# Substitutions in a minibinder against a YhcH/YjgK/YiaL family protein

The target was a YhcH/YjgK/YiaL family protein.

Target sequence: MIIDALATAARNPLYPAALRQMLTTILEHRPENLPAGRYQVQGDQMFFNVVEGETRPLASQKPEFHRQYLDVHIVLEGHEVIGAGVAGPEPTLSEPFNAAHDIGFCPAIPGETQIHLQPGELAVIFPGELHRPMSTCQAPAALRKIVAKIDRALLG

Starting binder sequence: MKEILEKIRKDWKEGLEIYEEQGYQVGSREVEINSPDTNAEKMEIHAFSSKEGLKLQVVLKDKEGKEVVFTLSKEDFEKELEKILKEKLKELQ

Backbone model:
Amino acid sequence: MIIDALATAARNPLYPAALRQMLTTILEHRPENLPAGRYQVQGDQMFFNVVEGETRPLASQKPEFHRQYLDVHIVLEGHEVIGAGVAGPEPTLSEPFNAAHDIGFCPAIPGETQIHLQPGELAVIFPGELHRPMSTCQAPAALRKIVAKIDRALLG
Amino acid sequence: MKEILEKIRKDWKEGLEIYEEQGYQVGSREVEINSPDTNAEKMEIHAFSSKEGLKLQVVLKDKEGKEVVFTLSKEDFEKELEKILKEKLKELQ
Repeated sequence: MIIDALATAARNPLYPAALRQMLTTILEHRPENLPAGRYQVQGDQMFFNVVEGETRPLASQKPEFHRQYLDVHIVLEGHEVIGAGVAGPEPTLSEPFNAAHDIGFCPAIPGETQIHLQPGELAVIFPGELHRPMSTCQAPAALRKIVAKIDRALLG
Repeated sequence: MKEILEKIRKDWKEGLEIYEEQGYQVGSREVEINSPDTNAEKMEIHAFSSKEGLKLQVVLKDKEGKEVVFTLSKEDFEKELEKILKEKLKELQ
């Protein structure tokens, strides 16, 4: 996983070209006023959504993971906590993996770290990394964010 | 058309429940269209959360890259998709 700032992250030469392209494209859209919806960057392999919702207590959120896509979570307005864990052996699933939606669930995140994101901050969650986003350690509050998806095949 | 709608309903029934339960909704599915009644080749459905609730963006594509894009509320997706889809497929002709 990666934690970074949207304004400067695309300049990091250590990042894969697809990640830098995604971040550059998002900045070019001027996301502070972008309507909720889906925005295509490169077909089905690279896209992002502007989403609006409300945070929920961290303990109420089911840990999830993906197999095909990596996530970039970018806070635009409000504050987000993401409970996260490093990649390891795939956990015992709470329910069968949903291939149609590229999502699996499990009961817990071993060694869970809380990622606290302010507006303009981002977290990259790689395939297999357990996470529970849309969370708060305080009262539920409005959150406006980007969720970007990059097909792992583009990472080389 | 009936086969396409049945596949969409099957694929998205569980997905919509997952997305509502988690409190944010970003998901995508593709369906091939194989119908002599339209030039459409593919349908993409993208779910996302908005201030007005869950929305589903539908993208209809033909072989030449022409697109028709529209967005539905969850309610219209569940209740009115067939009617709306028939109208939108005509726009690709």

All structures and effects on binding were predicted by a model, and none was measured.

## The first helix, its loop and the neighbouring strands

The first candidate combined W12N, I18Y, Q22L and Y24H, and ranked far below the starting design, which remained the template for further substitutions. Originally, binder W12 and I18 lay against the target's N98–F105 stretch, while binder Q22 and Y24 hydrogen-bonded to target E64. The model could not place the variant reliably, and no single substitution could be blamed.

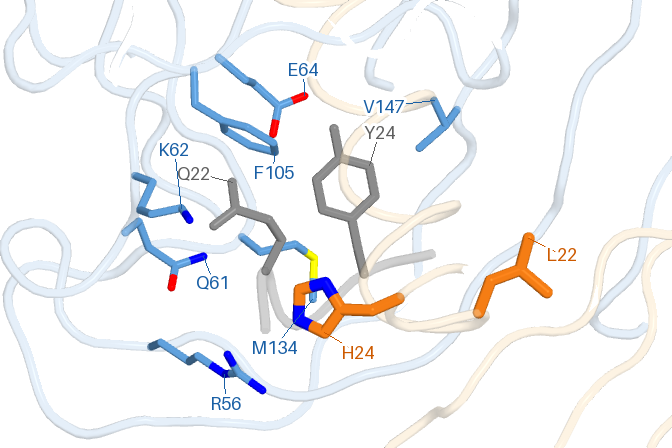
Y24H and Q22L laid onto the earlier pose near target K62, E64, F105 and M134, with old side chains gray, new ones orange and target residues blue. Only one of the repeated predictions is pictured each time, with dashes for its possible hydrogen bonds; the text counts only contacts that most of the models share.

G23F alone ranked lower. This loop glycine had only grazed target R56 and M134. The phenylalanine rested against that arginine, but binder V26 lost its contact with target V147, suggesting that making room for the ring disturbed the loop.

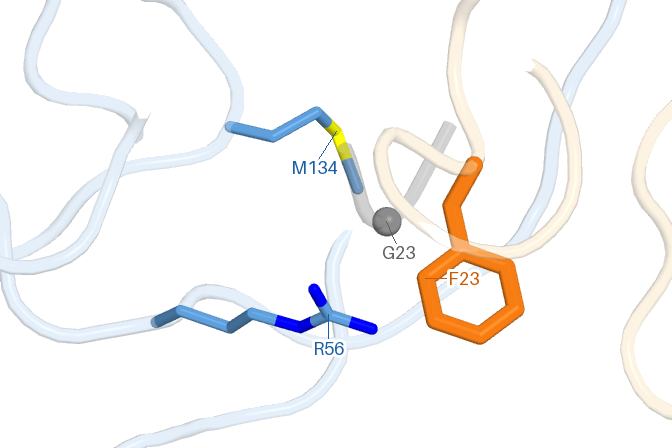
G23F beside target R56 and M134.

S50K was predicted to impair binding. The serine, in the loop after the second strand, sat just within reach of target A36 and E52. Lysine leaned on the alanine without forming a salt bridge to the glutamate, so it may have added charge and bulk for little return.

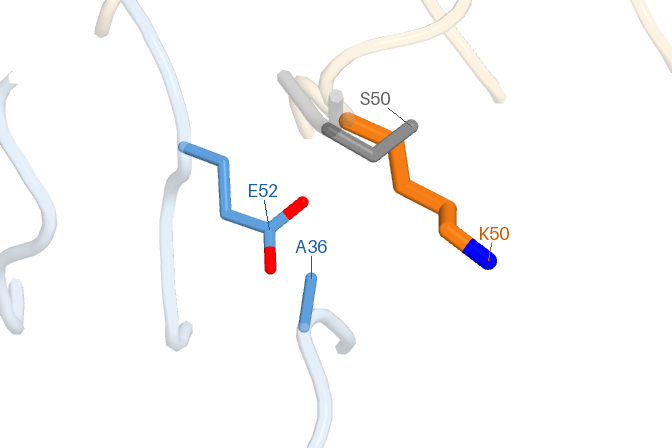
S50K with target A36 and E52.

Together, G15Y, G23E, H46Y and Q57D ranked far worse. Binder H46 had packed against and hydrogen-bonded to target R38, whereas the other three residues made only marginal contact. Losing the histidine was one possible cause, but there was no trustworthy pose to check this against.

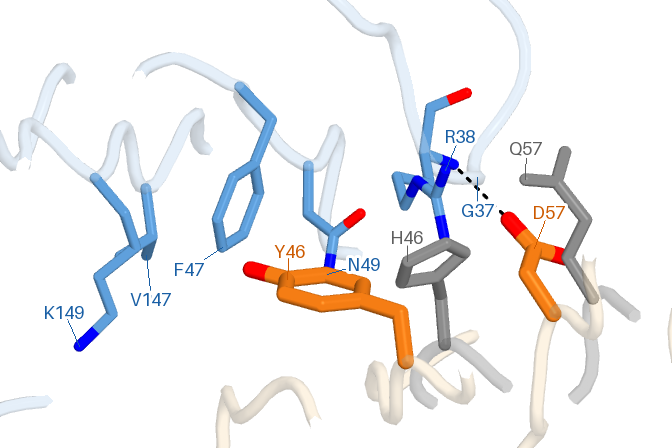
H46Y and Q57D near target G37, R38, F47 and N49.

S49V ranked about level with the template and was not kept. Serine and valine both paired with target E52 backbone to backbone, a type of hydrogen bond that can survive a change of side chain.

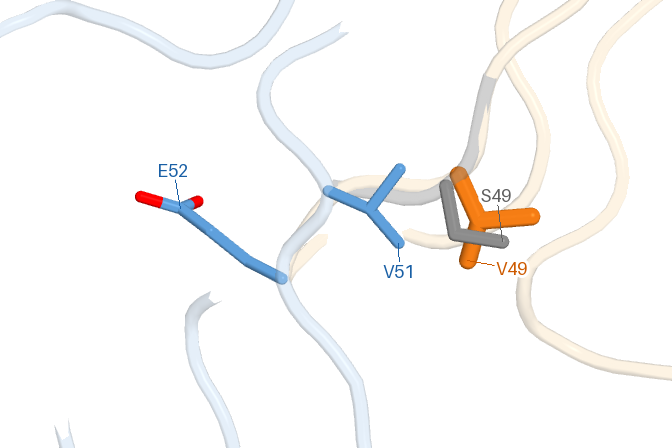
S49V alongside target V51 and E52.

G23E, now on its own, underperformed in silico. Although the glycine lay near target R56, an acidic replacement left the binder's placement uncertain. Since phenylalanine had also ranked lower, this loop may need glycine's small size or its unusual backbone freedom.

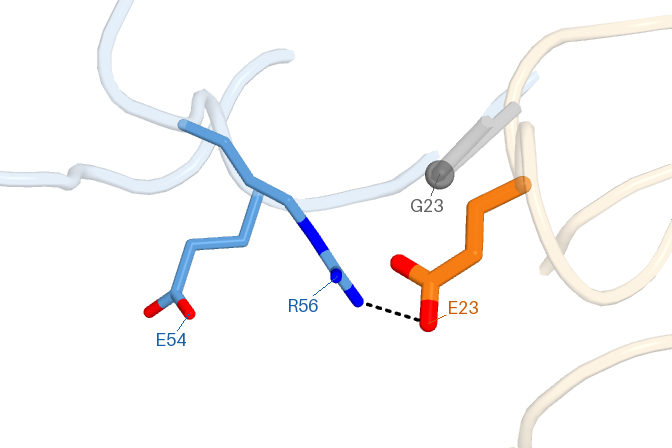
G23E near target E54 and R56.

A candidate carrying Q22H, R29Q, F48L and Q57K was far less likely to bind, by the model. Binder Q22 had hydrogen-bonded to target Q61, K62 and E64, binder R29 had touched target A100 and H101, and binder F48 had covered target A36 and G37. Separate patches thus changed at once, and the new contacts could not be established.

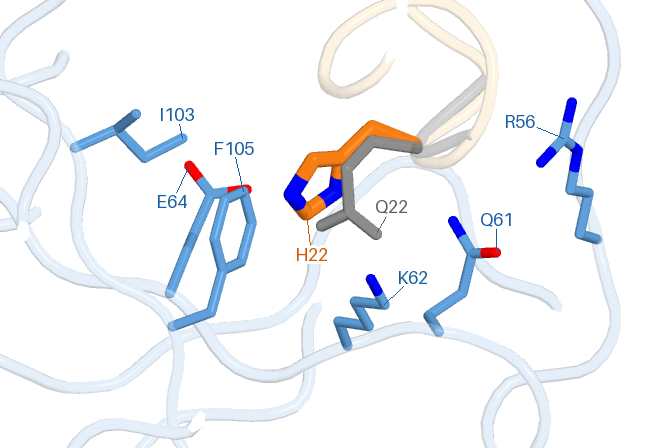
Q22H among target Q61, K62, E64 and F105.

A47S ranked far higher and became the template. The alanine, on the second strand, had scarcely reached target N49, whereas the serine hydrogen-bonded to it through the binder's backbone. Elsewhere, binder E30 and E44 no longer sat close to the like-charged target D44, and binder D11 lost a backbone bond to target H101. A shift in seating that eased repulsion may have helped, though these contacts hardly explained so large a gain.

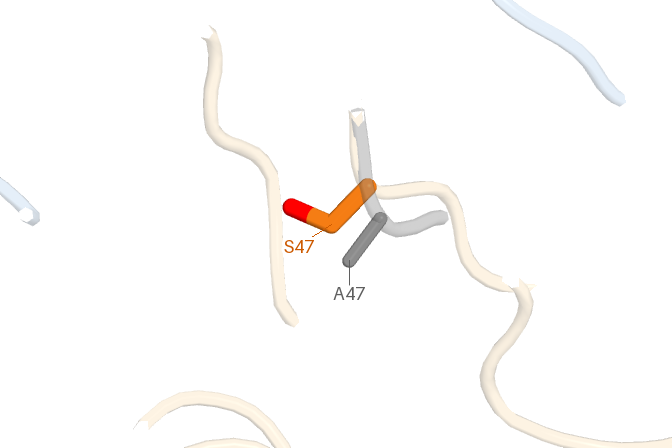
A47S, with no target residue near enough to be drawn.

Adding G15H, Q22W, F48L and K51P to the new template ranked far lower and gave no dependable complex. Tryptophan probably fitted poorly into the polar site of binder Q22. Binder K51 had made a backbone hydrogen bond to target E52, which proline, being rigid and lacking an amide hydrogen, could have disrupted.

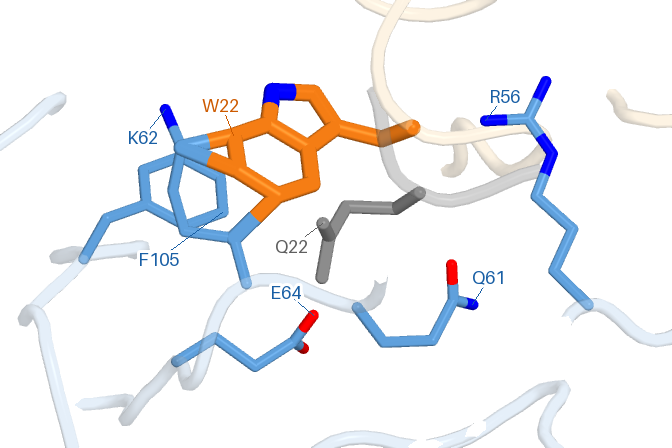
Q22W near target Q61, K62, E64 and F105.

## Around target H101 and K62

Q25F outperformed the template in silico and was carried forward. The loop glutamine's hydrogen bond to target H101 gave way to packing of the phenyl ring on that histidine. Binder Y24 also gained contact with target V51, while binder E14 lost its bond to target N98 and binder I18 drew away from target H101 and I103. Ring packing may have been worth more here than polar bonds that compete with water.

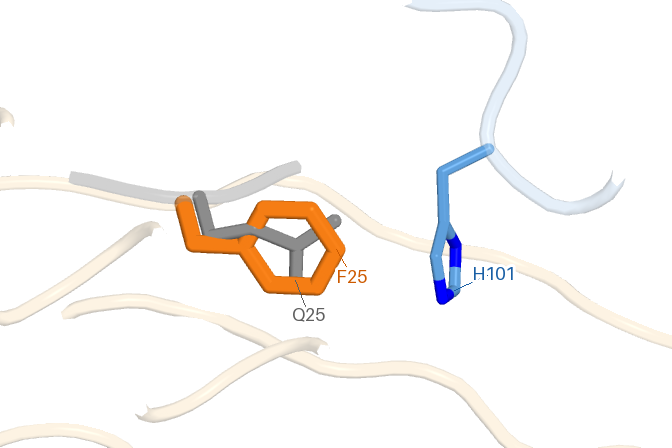
Q25F beside target H101.

E21W, Q22D, Y24F and the reversion F25Q together ranked far worse. The set removed the charge behind binder E21's salt bridge to target K62, put an acid where binder Q22 had bonded to target E64, and gave up the ring on target H101. Any of these could have mattered, as the predicted pose was too uncertain to interpret.

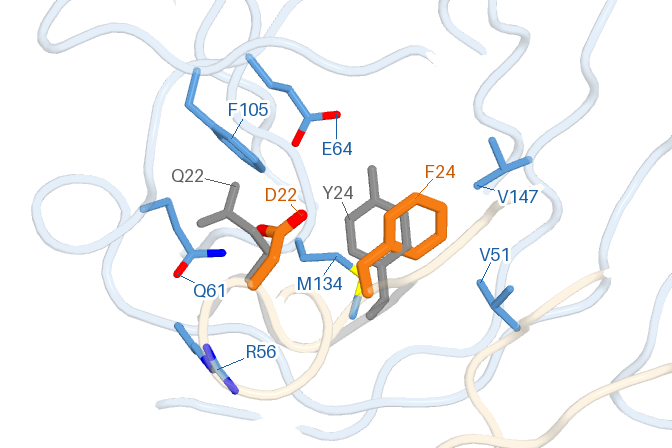
Y24F and Q22D near target V51, Q61, E64, F105 and M134.

E14L left the ranking essentially unchanged, and the template kept its glutamate. Both side chains only skimmed target N98 and H101, so leucine apparently found little surface to bury. Binder Q22 lost its hydrogen bond to target E64, hinting that this particular bond was dispensable.

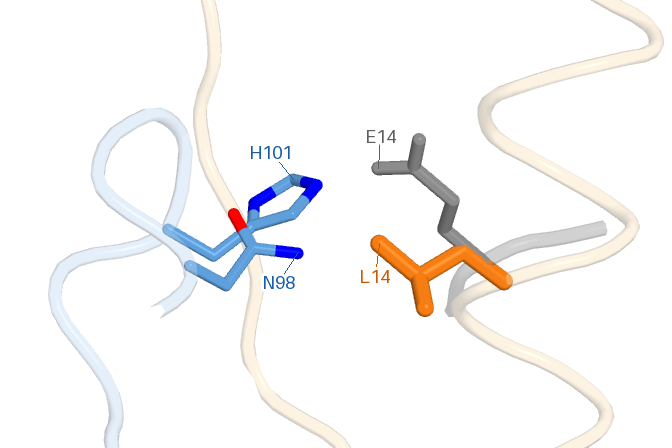
E14L with target N98 and H101.

The combination of E20Q, Q22W, G23Q and K51H was predicted to impair binding severely. Binder E20 and K51 had bonded through their backbones to target R56 and E52, respectively. No clear docking emerged, though crowding from larger residues at adjacent binder positions 22 and 23 was a plausible cause.

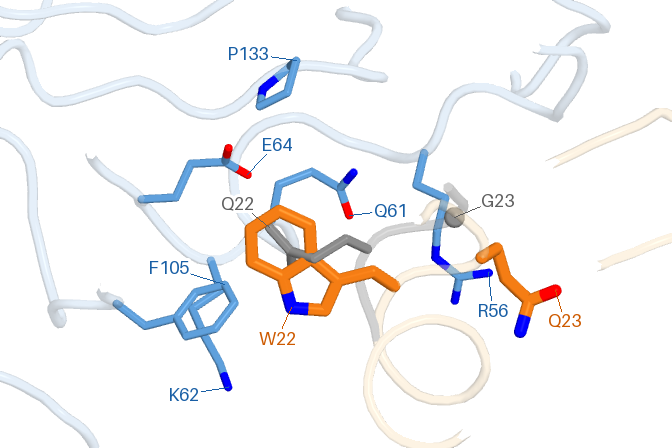
Q22W and G23Q near target R56, K62, F105 and P133.

## Across the helix and sheet contacts

With Q22L, S28Y, F48L and S49T, the design ranked lower. Binder L22 kept the backbone bond to target Q61 and the packing on target F105, but had no side-chain amide for target K62 and E64. Binder Y28 lay against target R38 where serine had hydrogen-bonded to it, and binder L48 no longer covered target A36. Binder T49 still paired with target E52, although binder K51 lost its bond there. The lost interactions may have outweighed new ones, such as the threonine's packing on target V51.

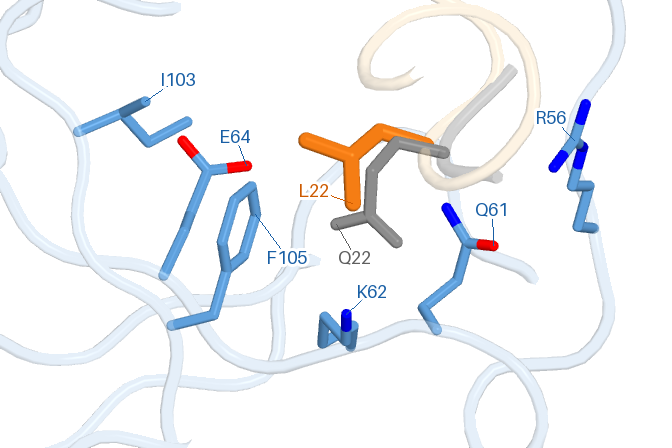
Q22L among target Q61, K62, E64 and F105.

E17K, R29E, F77I and Q93E jointly ranked higher, and all four entered the template. None of the original residues had held a steady contact in the preceding template. Binder K17, on the first helix, now formed a salt bridge with target E95, despite lying near the positive target K62. Binder E29 only brushed target A100 and H101, and binder I77 and E93 made no consistent contact. The salt bridge was the most visible explanation, but no candidate isolated it.

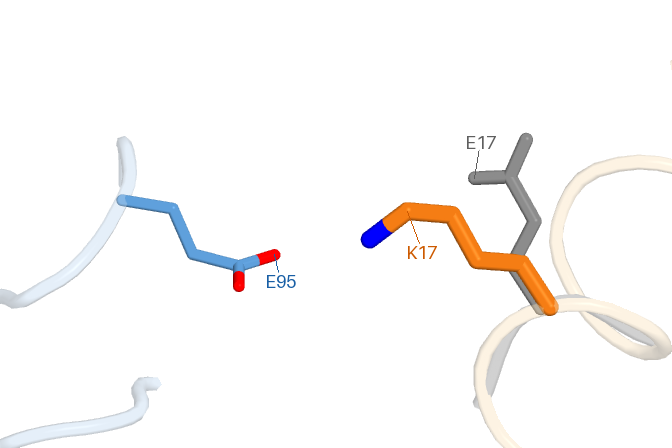
E17K with target E95.

V26L made binding less likely, by the model. Leucine kept valine's packing on target N49 and V147 and also reached target V51, yet binder K17 lost its salt bridge to target E95. The longer side chain may have nudged the helix out of position.

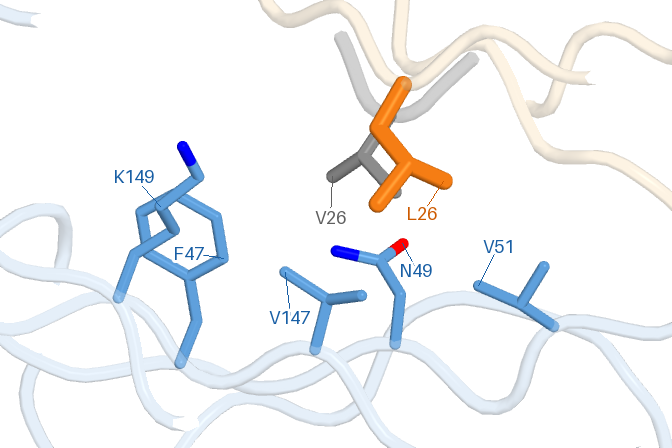
V26L near target N49, V51 and V147.

Q22N, V26D, S47F and F48L underperformed in silico as a group. The shorter binder N22 kept hydrogen bonds to target Q61 and K62 but stopped packing on target K62 and F105. Binder D26 lost target V147, binder L48 traded target A36 for R38, and binder F47 grazed target H101 instead of N49. The salt bridge from binder K17 also disappeared, consistent with a generally poorer fit.

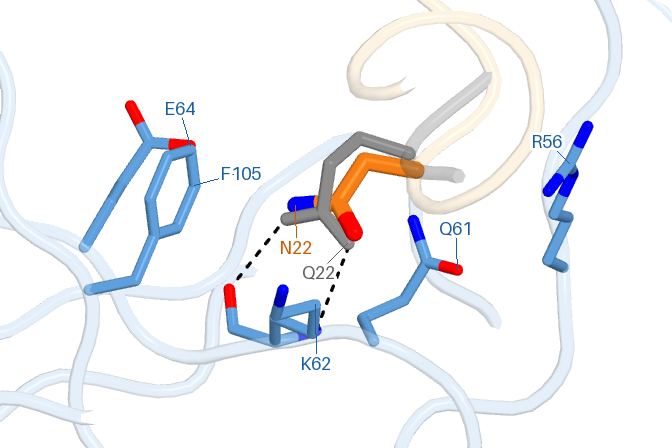
Q22N beside target Q61, K62 and F105.

## The whole interface

The best design carried A47S, Q25F, E17K, R29E, F77I and Q93E. It ranked far above the start, with a confidently predicted interface.

Final binder sequence: MKEILEKIRKDWKEGLKIYEEQGYFVGSEEVEINSPDTNAEKMEIHSFSSKEGLKLQVVLKDKEGKEVVFTLSKEDIEKELEKILKEKLKELE

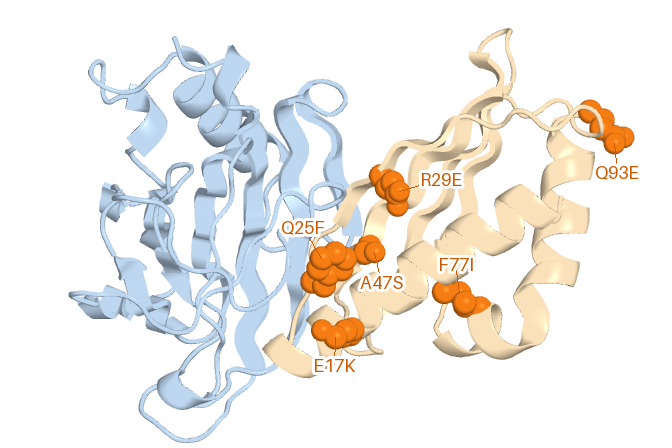
The final complex, with the target pale blue, the binder pale orange and side chains that differ from the start as orange spheres.

On the binder's first helix, the predictions favored a design with complementary charges: K17 opposite target E95, and E21 opposite target K62. Binder I18 and Q22 packed on target F105, with the glutamine offering both reach and hydrogen bonding. Every candidate that replaced it ranked lower, though always with other substitutions present. In the following loop, the favored residues were glycine at 23, tyrosine at 24 against target V51, P133 and M134, phenylalanine at 25 against target H101, and a compact valine at 26.

On the sheet side, the clearest preference was serine over alanine at binder position 47, even though its bond to target N49 did not persist. Binder S28 and H46 supplied polar partners for target R38, binder F48 covered target A36 and G37, and the backbone at binder positions 49 and 51 held target E52.

The predictions argued against phenylalanine or glutamate at binder position 23, extra length at 26, lysine at 50, and replacing several established contact residues at once. Added local packing did not by itself mean a higher rank, so each substitution is best judged by what happens across the rest of the interface too.